# An antibody Fv against a Fusobacterium single-stranded DNA-binding protein

A phenylalanine sits at the very end of our target, a single-stranded DNA-binding protein from Fusobacterium. Its acidic tail joins a helix and several strands to form the site we are looking at.

Target sequence: MNIVTLIGRLTKDPEVKFGNNGKAYARFTLAITRTLNKEEADFINCVAFGKTAELIGEYLKKGNKLGLVGRLQVGSYEKDGEKRLTTDVIVDYIEFLESKSESSTSNEGKKEISKKSEEIPYEDDDEFPF

Starting Fv: VH: EVQLQQSGAELARPGASVKLSCKASGYDFTFYETQWVKQRPGQGLEWIGAINPLFDTARYIQNFKGKATLTADKSSSTAYMQLSSLASEDSAVYYCARTRGLGNDFDMDYWGQGTSVTVSS VL: DIVMTQSPASLSMAIGEKVTIRCITSTDVKRYLNWYQQKPGEPPKLLISEANTLQPGVPSRFSSSGYGTDFVFTIENMLSEDVADYYCLQDYSLPLTFGGGTKLEIK

Predicted starting complex, target first:
């Protein structure tokens, strides 16, 4: 069994590209606060395809909260005779977890702490597709 | 084998509540959404909402906000829908269905047998 | 909410004829349009996902095409076993919305 479940926030606006067959893919990184040390985060590289990638590109921005289920994929490549390992979470599906009261944070790559931002835009009543 | 076993037929009075169940087997219930669909006699299909047991999130079509409450019990692999303030228009067959799960497809690939709810004065 | 307009509401066809059902969406759903078949006393059955992808075990006489807002479902060479109600469903965004259905009968 190879299952990864994550809840975290995007470290930057996601990039979506389309392959030669027209299928979308998106690469993004989640910042996940560590349970034993809330001042630290893990940065997990994720890859999504198809509809999930399109949804990520259309509806998510830096700082938005996201839940996902996926699997861990370890790959390798050779450069200058050296084998290098890569690790990605291949996303099976996502859940939008952003709420109106928590949207529009400017703090990138870090967990929001303490004070609620009062400049959170009212016009960001984002209607996530699910 | 994937199966969704729904609870038995319900007969209720106007204003009452009923709680319908949908027991999943043959797959890991926690990692799949369960959808709920209404069909009145001789009528079309109407989506009610979905529950995600992993993230404990529920989504509803507007007409069912306040009418339906979706919950899930991961330990028993069972989804529930409570219908409140029953009226004659709530008389229908109610289906649960599993989302296919991959790629954020909301395809309903496996369906329960349906539960008939009859509201009589 | 995305409004789904499915036509015709009912259809009588002879065995061997071509069945055509249309589904029009109020907004762009890209390819995220599915087709379900429901026989009397049974739950719906998924036939086609993502506009044109047949599900395993679905006969090749069933097909669908379209993108965006205008979709067509086709049965080549209708058989008596194809008598059912047919529904389109968009799954691009929540809430999920069904078309009004098409009742298919033998003429």
């Amino acid at each position: 069994m190879n299952i990864v479940t994550l809840i975290g926030r995007l470290t930057k606006d996601p990039e979506v590209k389309f392959g030669n067959n027209g299928k979308a893919y998106a690469r993004f990184t989640l910042a996940i606060t560590r349970t034993l040390n809330k001042e630290e985060a893990d940065f997990i590289n994720c890859v999504a395809f198809g509809k999930t990638a399109e949804l990520i590109g259309e509806y998510l921005k830096k700082g938005n909260k996201l839940g996902l289920v996926g699997r861990l994929q370890v790959g390798s490549y050779e450069k200058d005779g050296e084998k290098r390992l890569t690790t990605d979470v291949i996303v099976d599906y996502i859940e939008f977890l952003e709420s109106k009261s928590e949207s529009s944070t400017s703090n990138e790559g870090k967990k929001e702490i303490s004070k609620k931002s009062e400049e959170i835009p009212y016009e960001d009543d984002d209607e996530f597709p699910f | 084998e994937v199966q969704l076993q729904q609870s038995g037929a319900e007969l209720a009075r106007p204003g009452a509540s009923v709680k319908l169940s949908c027991k999943a087997s043959g797959y890991d219930f926690t990692f799949y959404e369960t959808q709920w669909v209404k069909q009145r006699p001789g009528q079309g299909l109407e989506w009610i909402g979905a529950i995600n047991p992993l993230f404990d999130t529920a989504r509803y079509i507007q007409n069912f906000k306040g009418k339906a409450t979706l919950t899930a019990d991961k330990s028993s692999s069972t989804a529930y829908m409570q219908l409140s303030s029953l009226a004659s228009e709530d008389s229908a067959v109610y289906y649960c269905a599993r989302t296919r799960g991959l790629g954020n497809d909301f395809d309903m690939d496996y369906w329960g047998q349906g539960t008939s709810v009859t509201v009589s004065s | 909410d995305i409004v789904m307009t499915q036509s015709p509401a009912s259809l009588s066809m002879a065995i061997g004829e071509k069945v055509t059902i249309r589904c029009i969406t109020s907004t762009d759903v890209k390819r995220y349009l599915n087709w379900y078949q429901q026989k009397p006393g049974e739950p719906p059955k998924l036939l086609i996902s993502e506009a044109n992808t047949l599900q395993p075990g679905v006969p090749s006489r069933f097909s669908s095409s379209g993108y965006g807002t205008d979709f067509v479902f086709t049965i080549e060479n209708m058989l008596s076993e194809d008598v059912a109600d047919y529904y389109c469903l968009q799954d691009y965004s929540l809430p999920l919305t069904f078309g009004g259905g098409t009742k298919l009968e033998i003429k």

Every structure and outcome here comes from computation, and no affinity has been measured. HC and LC mark the antibody's heavy and light chains, each numbered sequentially. Each step is compared with the parent sequence, the best design up to that point.

## The tail and the helix

We begin with HC F106Y/LC Y92R, and predicted affinity rises. HC Tyr106 rests against the target's terminal Phe130, just as phenylalanine did. In CDR-L3, LC Arg92 turns a hydrogen bond to target Glu58 into a salt bridge. Charge pairing on this acidic part of the helix is a plausible cause, though the edits are not tested separately. Both carry forward.

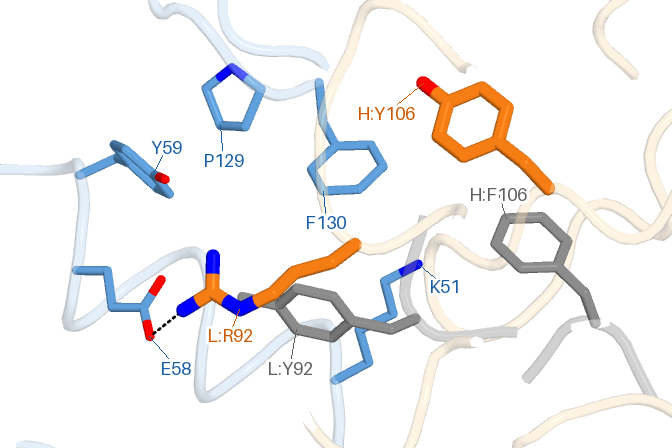
LC Y92R and HC F106Y near target Glu58 and Phe130, with old side chains gray, new ones orange and target residues blue. Only one of the repeated predictions is pictured each time, with dashes for its possible hydrogen bonds; the text counts only contacts that most of the models share.

With HC F31N/LC Y32T, the modelled interface deteriorates sharply, and no reliable pose emerges. In the parent sequence, HC Phe31 covers target Ile3, Thr5 and Val69, while LC Tyr32 lies against target Lys51 and hydrogen-bonds to Glu54. Small polar residues probably cannot cover the same surface, but either loss could be responsible. We keep the parent sequence.

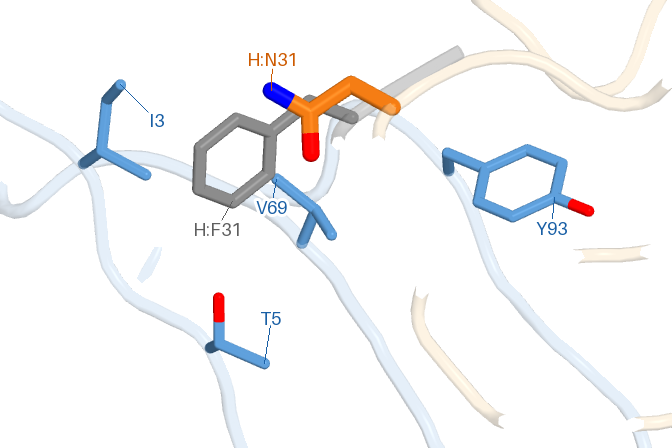
HC F31N beside target Ile3, Thr5, Val69 and Tyr93.

## The heavy-chain loops and the strands

Next comes HC A58V/D105N, and the modelled interaction gets stronger. HC position 58 has no consistent target contact before or after, and HC position 105 only grazes target Lys51. HC Asn52 even loses a hydrogen bond to target Glu95. The contacts do not explain the gain, although shedding a negative charge might help near an acidic target. Both edits join the parent sequence.

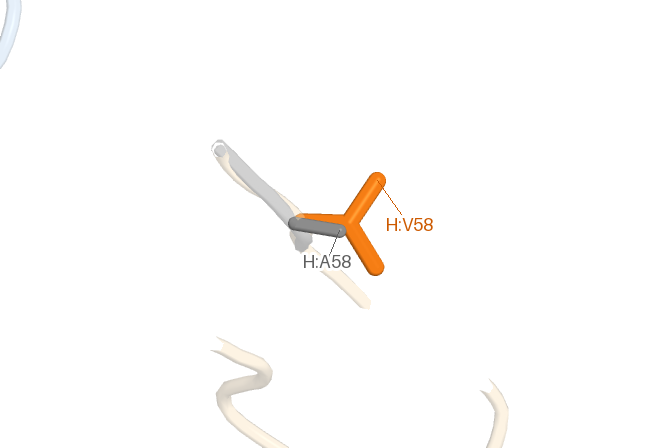
HC A58V, with no target residue close enough to draw.

HC G101I, in CDR-H3, makes predicted affinity fall. Glycine only brushes target Asp92 and Tyr93, whereas isoleucine packs against Tyr93. New hydrogen bonds appear elsewhere, but HC Gly103 loses its backbone bond to target Thr52. A branched side chain may disturb the shape this loop needs, so glycine stays.

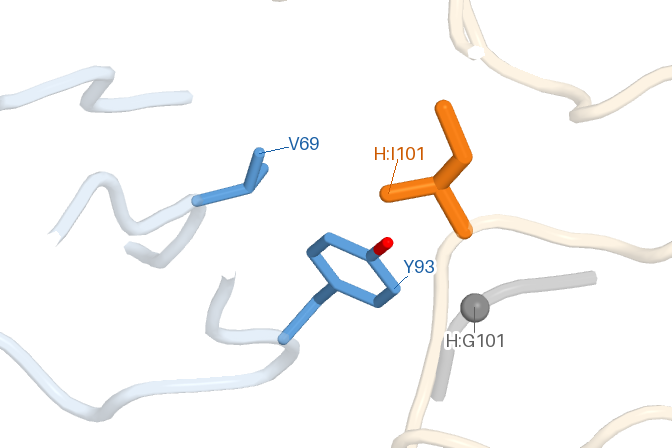
HC G101I near target Val69 and Tyr93.

For HC F55L/LC Y32D, predicted affinity holds about level. HC Phe55, in CDR-H2, lies across target Ile7, Gly67, Leu68, Glu95 and Leu97; in a shifted pose, leucine meets Thr5, Val69 and Glu95 instead. LC Asp32 gives up tyrosine's hydrogen bond to target Glu54 and forms a salt bridge with Lys51. Gains and losses may cancel, and neither edit is retained.

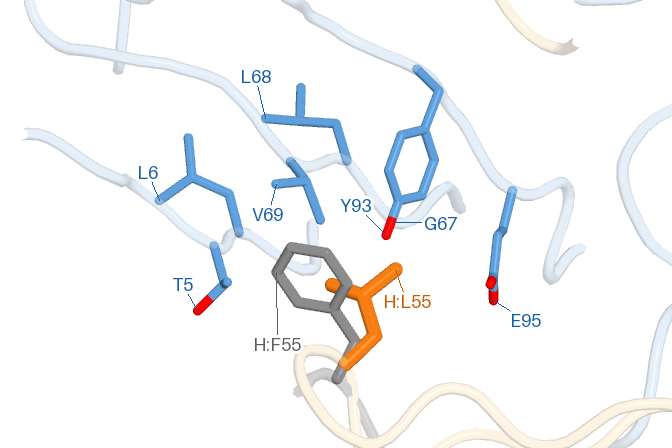
HC F55L near target Thr5, Val69 and Glu95, with the old binder laid onto the new pose.

Our next step is HC R59P/LC R92F, and the modelled interaction gets much weaker. In the parent sequence, HC Arg59 forms a salt bridge with target Glu95 and a hydrogen bond to the Phe96 backbone, while LC Arg92 pairs with target Glu58. Neither replacement can do that work, and proline may also strain the backbone. The variant has no dependable pose and is dropped.

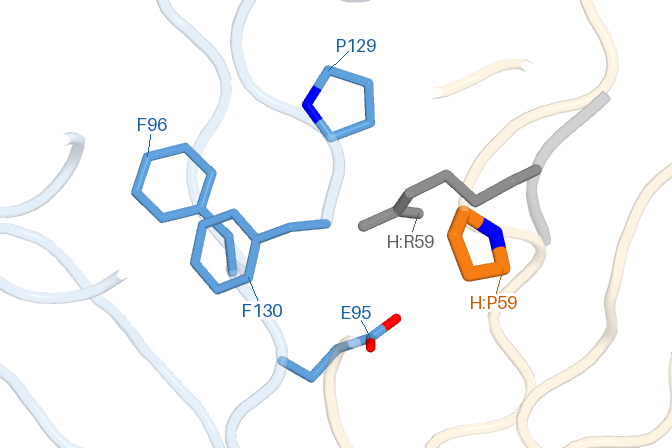
HC R59P near target Glu95 and Phe96, with the variant laid onto the earlier pose.

Now take HC F55E alone: predicted affinity falls steeply, and the model cannot place the antibody with confidence. The edit removes a ring from the largely nonpolar patch around target Ile7 and Leu68, and would put a negative charge beside target Glu95. Lost packing and repulsion probably both contribute. Phenylalanine remains.

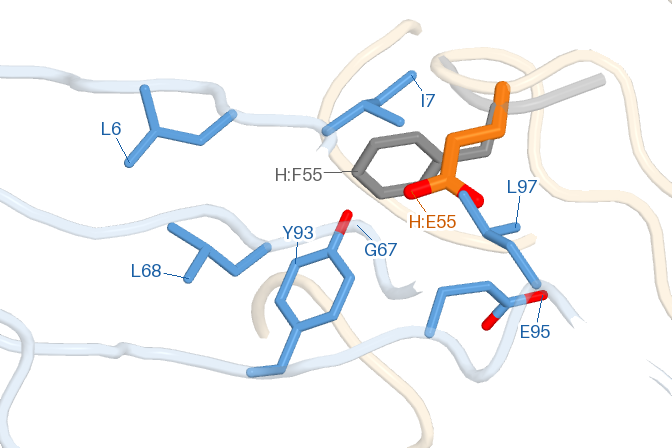
HC F55E near target Ile7, Leu68, Glu95 and Leu97, with the variant laid onto the earlier pose.

HC L102G leaves the modelled interaction essentially unchanged. Leucine's packing against target Asp92 disappears, and the pose shifts. HC Gly103 loses its backbone bonds to target Thr52 and Asp92, while HC Arg100 gains a salt bridge with Asp92 and leans on Tyr93. CDR-H3 seems to trade one arrangement for a comparable one, so the parent sequence stands.

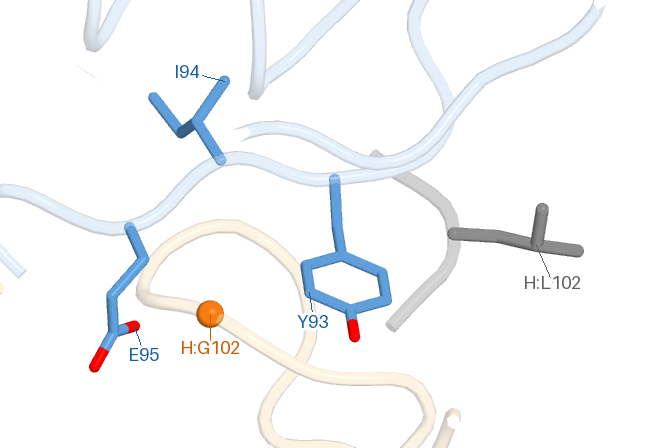
HC L102G near target Tyr93, Ile94 and Glu95, with the old binder laid onto the new pose.

## CDR-H1 and the strand bearing target Glu95

With HC E33P, the modelled interface improves. The original glutamate sits close to target Glu95, one negative charge facing another. Proline makes only glancing contact with target Tyr93, but HC Phe31 gains a backbone hydrogen bond to that residue, and HC Asn52 bonds to Glu95 again. Relief of repulsion is the likely explanation, and the edit carries forward.

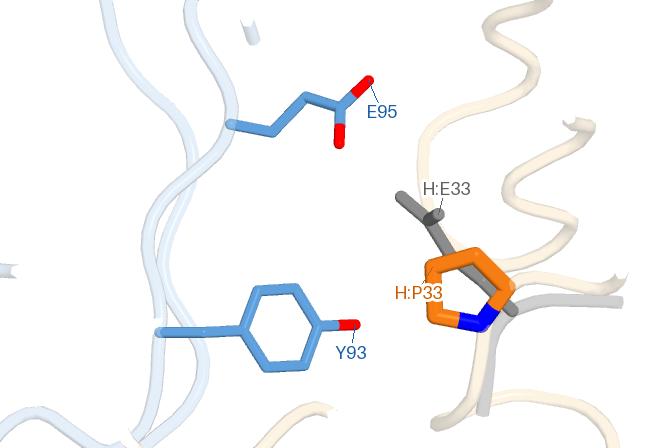
HC E33P beside target Tyr93 and Glu95.

At the same position, HC P33Y barely moves predicted affinity. Tyrosine packs against target Tyr93 and Glu95 and hydrogen-bonds to the latter, but the bonds just gained by HC Phe31 and Asn52 are lost. That such different neutral residues perform alike suggests that removing the charge is what matters. We keep proline.

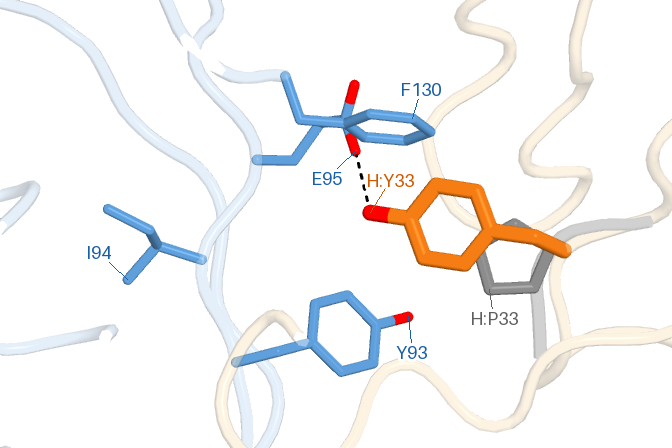
HC P33Y near target Tyr93, Ile94, Glu95 and Phe130.

## Around the strands, helix and tail

Under HC F55P/Y106R, the modelled interface deteriorates severely, leaving no trustworthy pose. HC Phe55 covers the target strands around Ile7, Leu68 and Val69, and HC Tyr106 meets target Phe130. Proline offers less surface and constrains its loop, while arginine brings charge to an aromatic contact. We cannot divide the blame, and both edits are discarded.

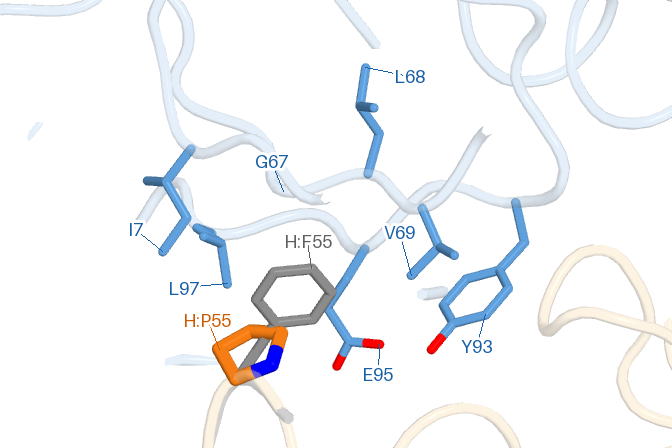
HC F55P near target Ile7, Leu68, Val69 and Glu95, with the variant laid onto the earlier pose.

Turning to CDR-L3, LC D91M/R92F weakens the modelled interaction. LC Asp91 holds target Lys51 through a salt bridge and a backbone hydrogen bond, and LC Arg92 pairs with target Glu58. Methionine merely skims target Lys51 and Phe130, and phenylalanine skims the tail. Such light nonpolar contact apparently cannot replace matched charges, so the parent sequence is unchanged.

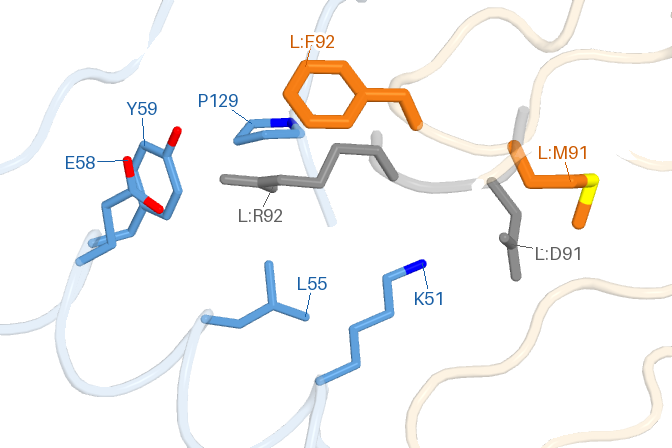
LC D91M and R92F near target Lys51, Glu58 and Pro129.

HC N104I produces a large fall in predicted affinity. This CDR-H3 asparagine links helix and strand, hydrogen-bonding to target Thr52 and the Ile94 backbone while packing against Leu55 and Tyr93. Isoleucine keeps the backbone bond to target Lys51 and packs against Lys51 and Thr52, but its side chain cannot form hydrogen bonds. The amide's fit appears essential, and asparagine stays.

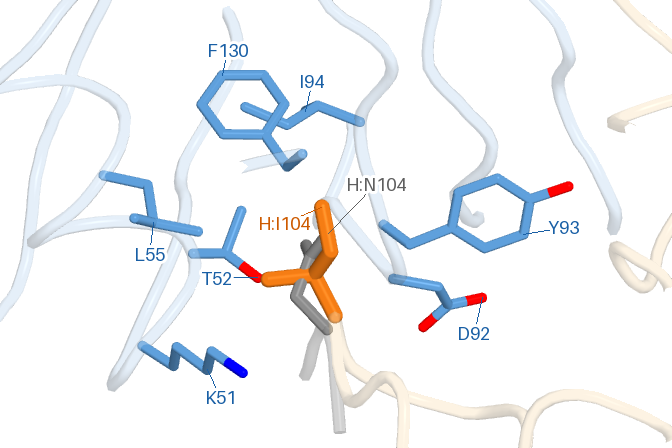
HC N104I among target Lys51, Thr52, Leu55, Tyr93 and Ile94.

With HC L54F/F55M, the modelled interaction gets far weaker. HC Phe54 contacts target Thr5 as leucine did, and HC Met55 keeps most of the ring's partners, though not target Val69. Farther away, HC Lys65 loses a salt bridge with target Asp126, and LC Leu94 stops packing against target Pro129. Poorer fit in CDR-H2 may loosen the hold on the tail, but the local changes hardly account for so large a drop. Neither edit is kept.

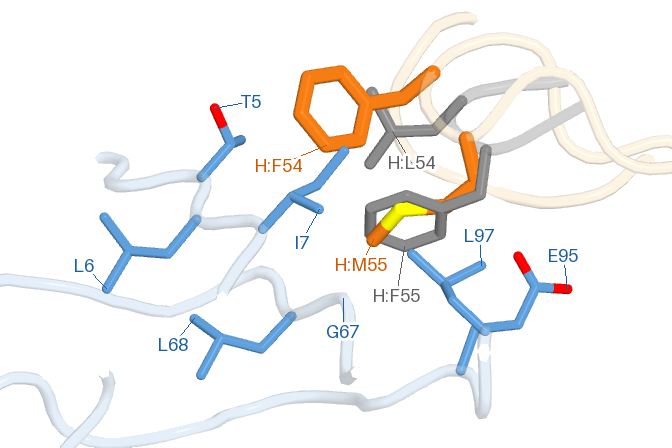
HC L54F and F55M near target Thr5, Ile7, Leu68 and Glu95.

## The whole interface

The best design carries HC E33P/A58V/D105N/F106Y and LC Y92R. Its modelled interface is confidently placed and greatly improved over the start.

Final Fv: VH: EVQLQQSGAELARPGASVKLSCKASGYDFTFYPTQWVKQRPGQGLEWIGAINPLFDTVRYIQNFKGKATLTADKSSSTAYMQLSSLASEDSAVYYCARTRGLGNNYDMDYWGQGTSVTVSS VL: DIVMTQSPASLSMAIGEKVTIRCITSTDVKRYLNWYQQKPGEPPKLLISEANTLQPGVPSRFSSSGYGTDFVFTIENMLSEDVADYYCLQDRSLPLTFGGGTKLEIK

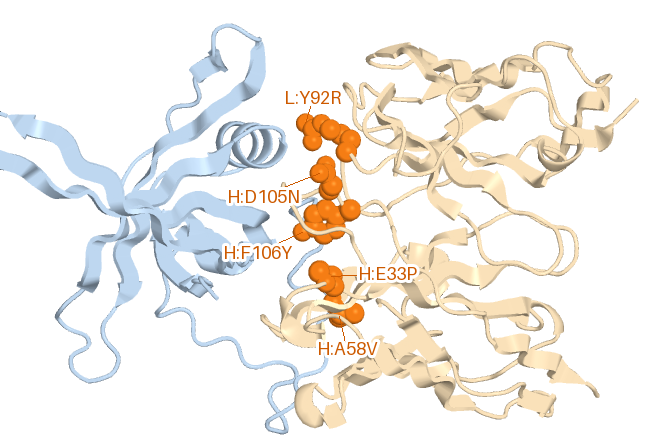
The final complex, with the target pale blue, the binder pale orange and side chains that differ from the start shown as orange spheres.

So what does this target want? On its strands, the predictions favor phenylalanine at HC 55, although leucine is tolerated alongside another edit. Between helix and strand, they favor asparagine at HC 104, with glycine nearby at HC 101. Target Glu95 is best met with a neutral residue at HC 33.

Evidence from paired edits is less direct. It supports arginine at HC 59 for target Glu95, aspartate at LC 91 for target Lys51 and arginine at LC 92 for target Glu58. It also supports keeping rings at HC 31, on the strands, and HC 106, against target Phe130.

The predictions argue against placing acids beside target Glu95, exchanging well-matched polar groups for hydrophobic ones, or assuming that more contact alone makes a better design.